The target is the ribosome-associated heat shock protein Hsp15 from Sphingomonadaceae: MRLDTFLYRVRYARTRGRVQHLLAEGKVRIDGRRAEKPGLAVREGMVLTLPFHGSVRVLRILSLPERRGPASEARGCYEELGKDANDSHQAPSD

The starting design is a 91-residue minibinder: SLSRRELIRIARRVMRRNRRAFERIVDRYVRGESVNDAIDDLYDLLDKRVPEFLRERGEKHSEEEIDEYYDIMQGVLLRELEREARRKRAQ

Predicted structure:
């Protein structure tokens, strides 16, 4: 799946145009390597480093969404790793 | 904040102003190849048009309101795509 499609479908931004603008800033990483183009392929298990509101989020891809669904569906597609452990720290008892 | 009726009107105006692109998306959707990619391209029609409409009104909108507006209008576009696809399949 294309990197820009994944980020759009998981609601990283509200439009694909905005995703592509954020990618053009050159601060997104895939498995520690700079993402040089929006069309790079991503798959389950890859780790993304993303700028977010002046900070950085680190996400592991859990599944590839087939659509831009509701926020709860989007959250199921990834696991928060490295930003603030509080967001992904709660090893769910659910 | 914008009413649901206003958002429906904006979404329909976006389709009319982008009729050729909309028809190409419908044709891709009916063929059944990469259906979800066609839906993503349908949503792209809103990118520049929504900011333009918001500026014309001069009203302040929170980021949460704008997110909701996009979600509602995307839903309107998808329903119109599905309706037009059914019409073409009936031909």
């Amino acid at each position: 799946m294309r990197l820009d499609t994944f980020l759009y479908r998981v609601r990283y931004a509200r439009t694909r145009g905005r995703v592509q603008h954020l990618l053009a800033e050159g601060k997104v990483r895939i498995d520690g390597r700079r993402a040089e183009k929006p069309g790079l392929a991503v798959r389950e298990g890859m780790v993304l480093t993303l700028p977010f509101h002046g900070s950085v989020r680190v996400l592991r891809i859990l599944s590839l969404p087939e659509r831009r669904g509701p926020a709860s569906e989007a959250r199921g597609c990834y696991e928060e790793l490295g930003k603030d452990a509080n967001d992904s720290h709660q090893a769910p008892s659910d | 904040s914008l009413s649901r009726r206003e958002l429906i009107r904006i979404a329909r105006r976006v389709m009319r102003r982008n009729r050729r692109a909309f028809e190409r998306i419908v044709d891709r959707y009916v063929r059944g190849e990469s259906v979800n990619d066609a839906i993503d391209d349908l949503y792209d029609l809103l990118d520049k048009r929504v900011p333009e409409f918001l500026r014309e009104r001069g009203e302040k909108h929170s980021e949460e309101e704008i997110d909701e507006y996009y979600d509602i209008m995307q839903g309107v576009l998808l329903r119109e795509l599905e309706r037009e696809a059914r019409r073409k399949r009936a031909q």

The site is rich in positively charged arginines, which the binder meets with acidic side chains. On binder helix 3, D37 and D40 form salt bridges with target R9, while D41 and D44 pair with target R16. On binder helix 4, E63 and D67 pair with target R14, and D71 with target R11. Target Y8 offers a ring for packing and a hydroxyl for hydrogen bonding.

Every structure and binding outcome here comes from computation, not measurement. Each candidate mutates the binder and is compared with the working design, the best one so far.

## Candidate 1

Y43, on helix 3, only grazes target Y8. What happens to binding if we introduce Y43A?

Prediction: Binding increases, and Y43A enters the working design. Alanine rests against target Y8. Elsewhere, binder N36 gains contact with target R67, binder D44 hydrogen-bonds to the backbone of target G17, and binder D47 forms a salt bridge with target R18. The smaller side chain may let the helix settle closer.

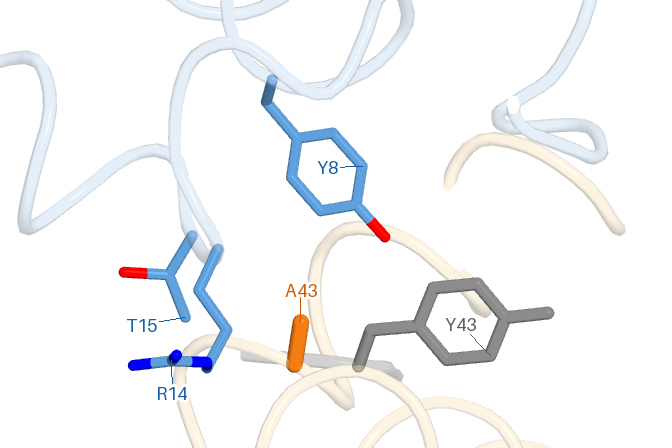
Y43A near target Y8, R14 and T15, with the old side chain gray, the new one orange and target residues blue. Only one of the repeated predictions is pictured each time, with dashes for its possible hydrogen bonds; the discussion ignores those that don't recur across predictions.

## Candidate 2

D44, on helix 3, pairs with target R16 and hydrogen-bonds to the backbone of target R16 and G17. Does binding go down after D44Q?

Prediction: Yes, it goes down sharply. No reliable complex emerges. Glutamine is longer and uncharged, so it probably fits the backbone poorly as well as losing the salt bridge.

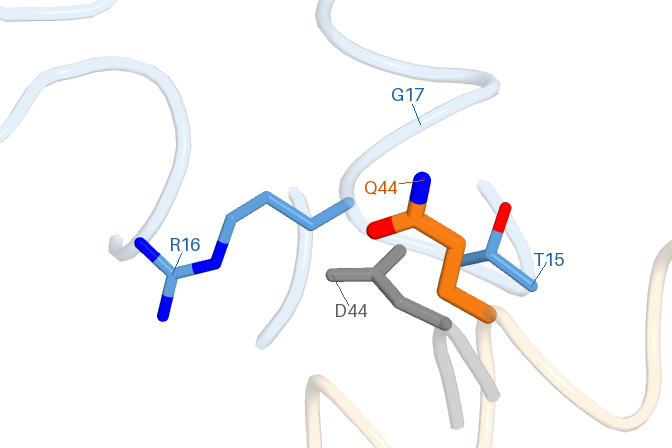
D44Q beside target T15, R16 and G17.

## Candidate 3

On helix 3, N36 hydrogen-bonds to the backbone of target E66 and touches target R67, while D37 pairs with target R9. On helix 4, Y70 lies against target R14. Are N36Q, D37N and Y70S together expected to enhance or reduce affinity?

Prediction: They are expected to reduce it greatly. The binder's placement becomes uncertain. Altered reach, lost charge and lost packing could each contribute.

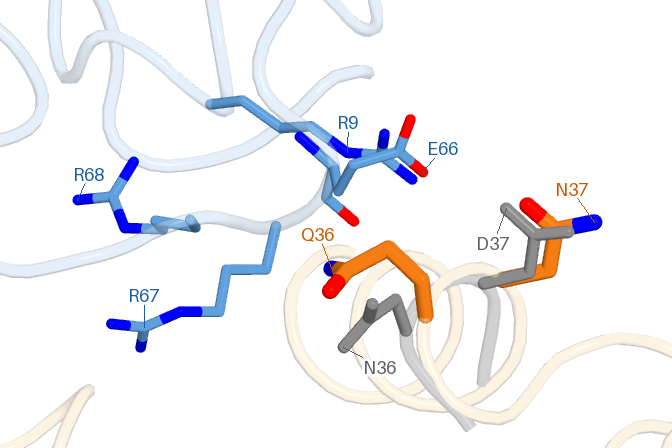
N36Q and D37N overlaid on the earlier design's pose, near target R9, E66, R67 and R68.

## Candidate 4

Along helix 3, D37 pairs with target R9, and D41 and D44 with target R16. Does a candidate with D37N, D41E and D44S bind more tightly than the working design?

Prediction: No, modelled binding is far weaker. There is no dependable structure to inspect. Removing negative charge opposite arginines is a plausible cause, though no single mutation can be blamed.

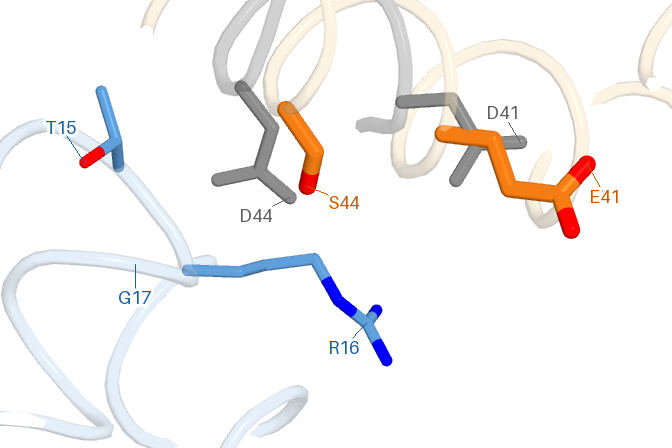
D44S and D41E beside target T15, R16 and G17.

## Candidate 5

Binder D44 holds both the side chain of target R16 and the nearby backbone. Would you classify D44L as affinity-enhancing, affinity-reducing or neutral?

Prediction: Strongly affinity-reducing. The binder finds no convincing position. Leucine branches as aspartate does, but its side chain offers neither charge nor hydrogen bonds, suggesting that shape alone is insufficient.

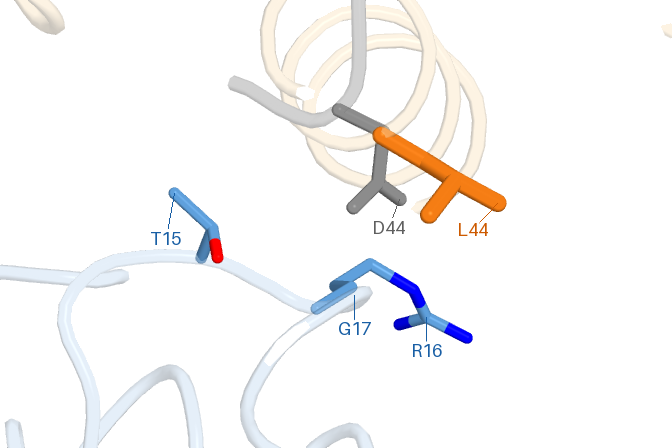
D44L with target T15, R16 and G17.

## Candidate 6

Suppose D44S puts a small polar residue in place of that same aspartate, which grips target R16 and G17. What happens to binding?

Prediction: Binding decreases greatly. The new contacts are uncertain. With glutamine, leucine and serine all faring badly, this position appears to need aspartate's charge, its geometry or both.

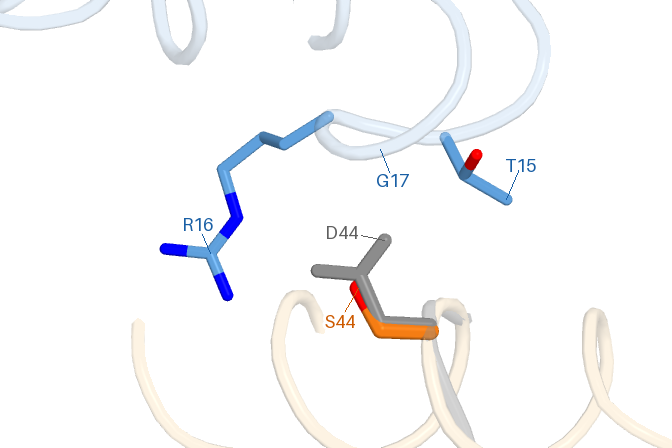
D44S overlaid on the earlier design's pose, beside target T15, R16 and G17.

## Candidate 7

The ring of Y70, on helix 4, rests against target R14. Does binding fall after Y70I?

Prediction: Yes, it falls a long way. No trustworthy arrangement is found. A flat ring can lie along an arginine, and branched isoleucine probably cannot reproduce that fit.

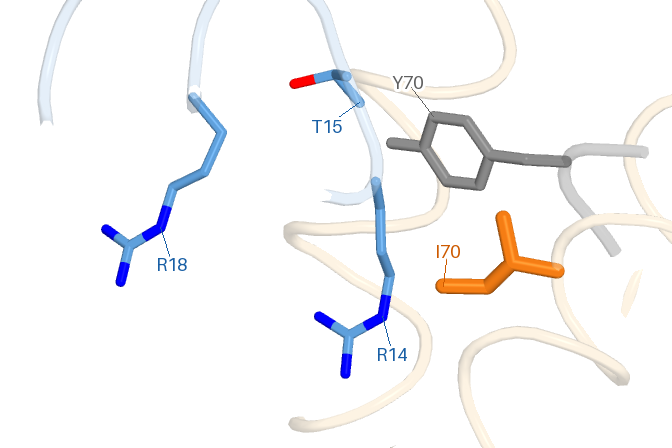
Y70I near target R14, T15 and R18.

## Candidate 8

I39, on helix 3, makes only glancing contact with target Y8. Is I39V expected to enhance or reduce affinity?

Prediction: It is expected to enhance it, and I39V joins Y43A in the working design. Valine is slightly smaller and still just brushes target Y8, so the contacts do not explain the gain.

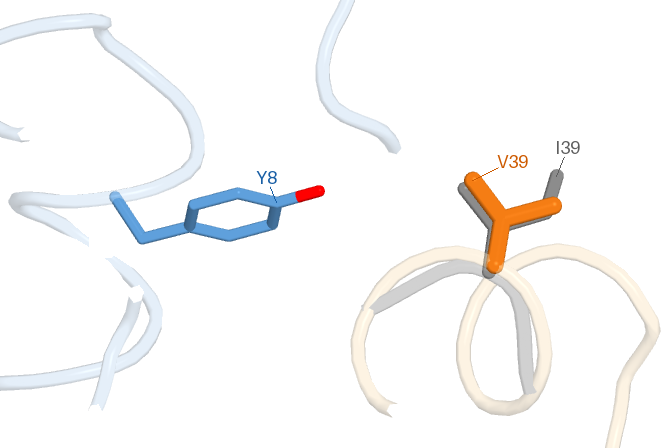
I39V beside target Y8.

## Candidate 9

Binder A43 sits against target Y8, and Q74 on helix 4 hydrogen-bonds to that same tyrosine. E56, on helix 3, has no lasting target contact. Do A43Y, E56R and Q74R give tighter binding than the working design?

Prediction: No, computed binding is much weaker. The complex is poorly defined. Added arginines may be repelled by this positive site, but their effect cannot be separated from that of the restored tyrosine.

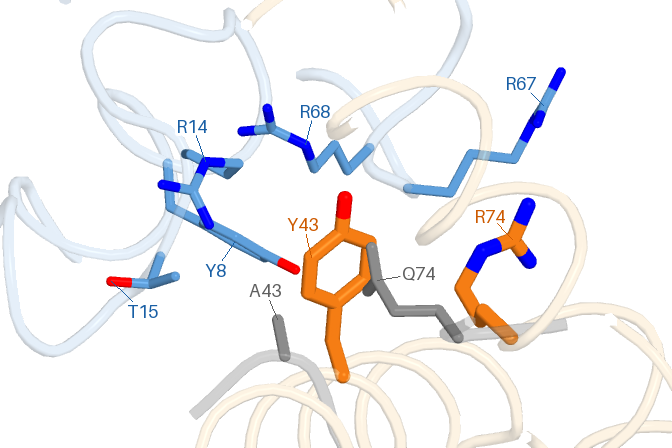
A43Y and Q74R near target Y8, R14, T15, R67 and R68.

## Candidate 10

D41, on helix 3, forms a salt bridge with target R16. Is D41V best classed as affinity-enhancing, affinity-reducing or neutral?

Prediction: Strongly affinity-reducing. The binder cannot be placed reliably. Valine cannot pair with arginine, which suggests that binder D44 alone is not enough to hold target R16.

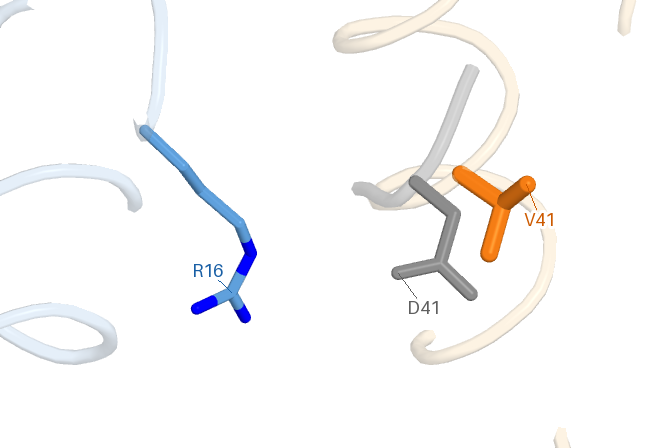
D41V beside target R16.

## Candidate 11

Binder Q74 hydrogen-bonds to target Y8. If we introduce Q74M, how does binding respond?

Prediction: Binding decreases steeply. No clear interface emerges. Methionine is similar in size but lacks the amide, so the polar contact may matter in this working design.

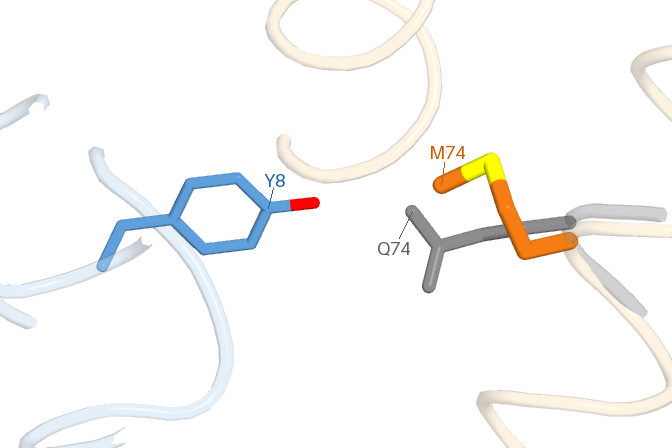
Q74M overlaid on the earlier design's pose, beside target Y8.

## Candidate 12

D67, on helix 4, makes a salt bridge with target R14. After D67L, does binding drop?

Prediction: Yes, it drops sharply. The binding geometry is left in doubt. The likely cost is exchanging a charge pair for a nonpolar group among target arginines.

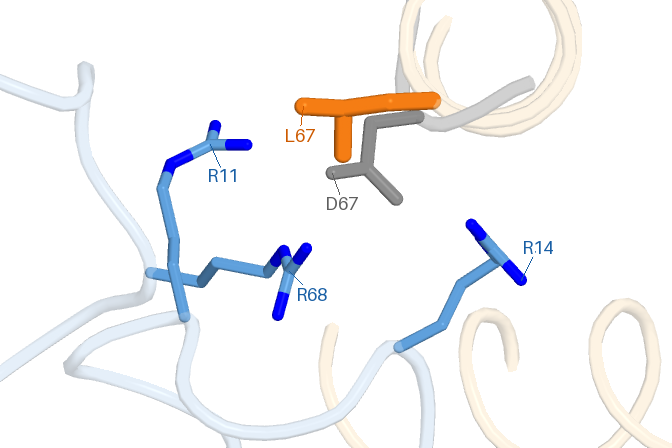
D67L overlaid on the earlier design's pose, near target R11, R14 and R68.

## Candidate 13

Binder A43 nestles against target Y8. Is A43Y alone, which restores the starting residue, expected to raise or lower affinity?

Prediction: It is expected to lower it greatly. No contacts can be assigned with confidence. As candidate 1 also suggests, the large ring may be hard to accommodate in this particular sequence.

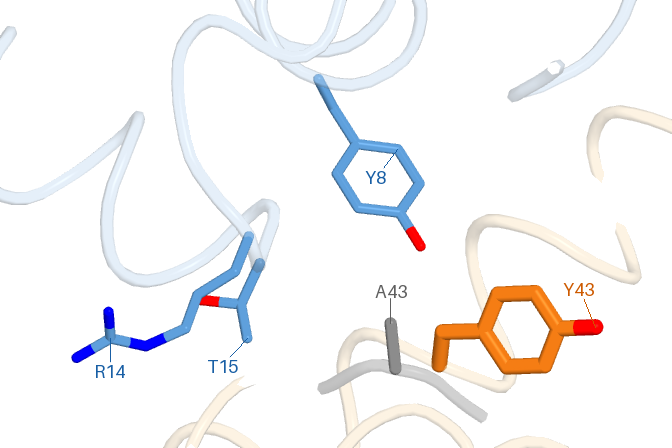
A43Y near target Y8, R14 and T15.

## Candidate 14

E33, in a binder loop, has no persistent target contact. Binder A43 touches target Y8, and binder D67 pairs with target R14. Does combining E33M, A43Y and D67S tighten binding?

Prediction: No, modelled binding is far weaker. The partners have no well-defined arrangement. Losing the acid at position 67 may contribute, as with D67L, but this candidate does not isolate it.

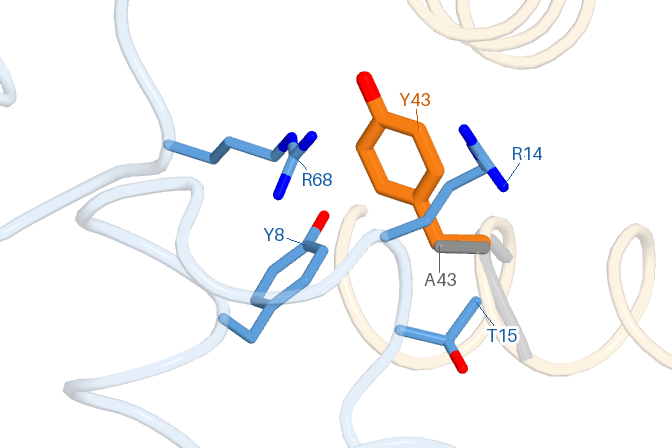
A43Y overlaid on the earlier design's pose, near target Y8, R14, T15 and R68.

## Candidate 15

I66, on helix 4, presses against target R14. How would you classify I66L: affinity-enhancing, affinity-reducing or neutral?

Prediction: Affinity-reducing, by a wide margin. No credible complex results. Leucine is the same size but branches differently, so exact shape may matter here.

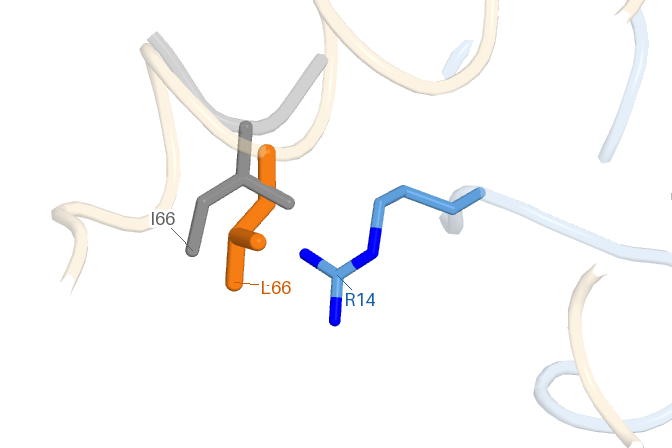
I66L beside target R14.

## Candidate 16

Binder Y70 lies along target R14. What happens to binding when Y70W enlarges the ring system?

Prediction: Binding decreases greatly. The binder's position is unresolved. Since isoleucine also fares badly, the site seems to favor tyrosine's particular shape or hydroxyl over hydrophobic bulk in general.

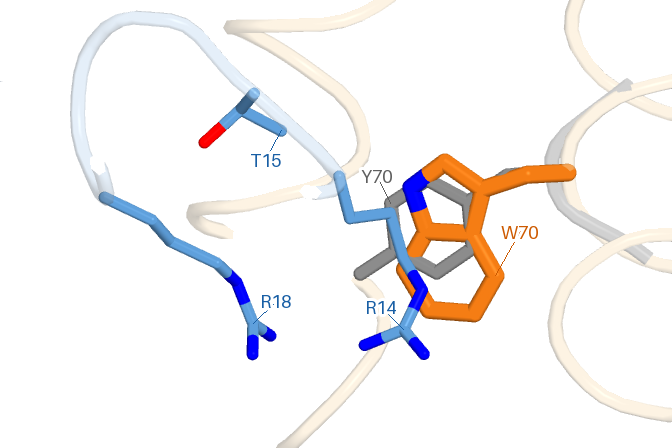
Y70W overlaid on the earlier design's pose, near target R14, T15 and R18.

## Candidate 17

Binder A43 contacts target Y8, while E33 in the binder loop and E64 on helix 4 have no consistent target partner. Does binding go down after E33M, A43Y and E64D?

Prediction: No, it goes up greatly, and all three mutations enter the working design. Binder Y43 now lies against target Y8 and R68. Binder D40 gains a hydrogen bond to target Y8, while binder Q74 loses its own.

A43Y alone is strongly unfavorable, so E33M, E64D or both apparently change how the tyrosine is accommodated. Neither new residue steadily touches the target, and the contacts do not reveal how they act.

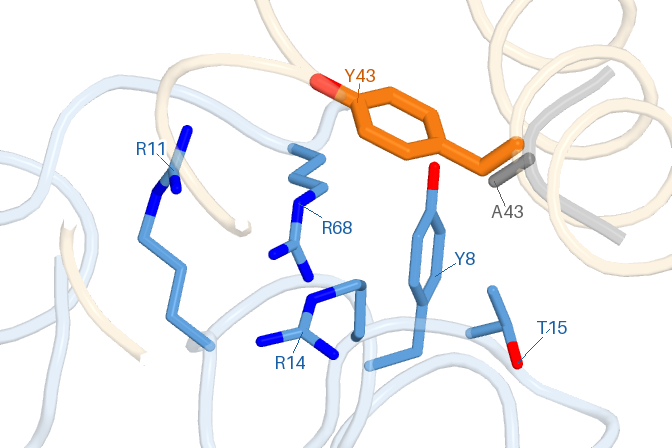
A43Y among target Y8, R11, R14, T15 and R68.

## What the target wants

Candidate 17 is the best overall, with predicted binding far above the starting design's. Position 43 is tyrosine again, leaving E33M, I39V and E64D as the net mutations.

Final sequence: SLSRRELIRIARRVMRRNRRAFERIVDRYVRGMSVNDAVDDLYDLLDKRVPEFLRERGEKHSEDEIDEYYDIMQGVLLRELEREARRKRAQ

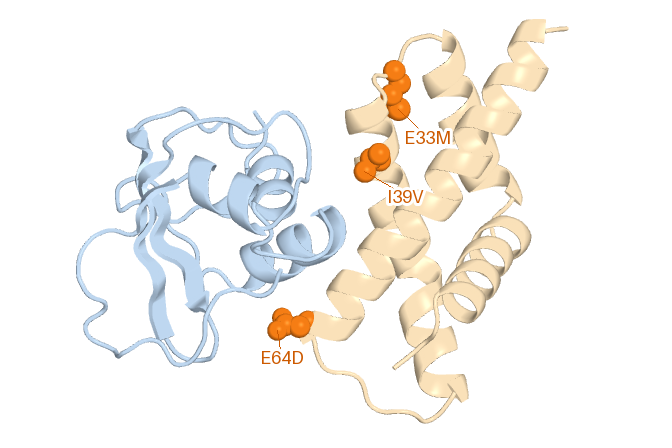
The final complex, with the target pale blue, the binder pale orange and the side chains that differ from the start as orange spheres.

The predictions favor an acidic binder face matched to the target's arginines. Binder D37 and D40 meet target R9, D41 and D44 meet target R16, D47 meets target R18, E63 and D67 meet target R14, and D71 meets target R11. Single mutations support keeping the aspartates at 41, 44 and 67, with the fullest evidence for D44, which also holds the target backbone. Binder N36 adds a backbone hydrogen bond at target E66.

They also favor precise packing, with binder I66 and Y70 against target R14. Near target Y8, valine is preferred to isoleucine at binder position 39, and glutamine to methionine at 74, although the final design lacks that glutamine's hydrogen bond. Position 43 depends on context: alanine is favored until E33M and E64D accompany the tyrosine.

The predictions argue against neutralizing the interface acids, against assuming that similar side chains are interchangeable beside target R14 and, more tentatively, against adding positive charge.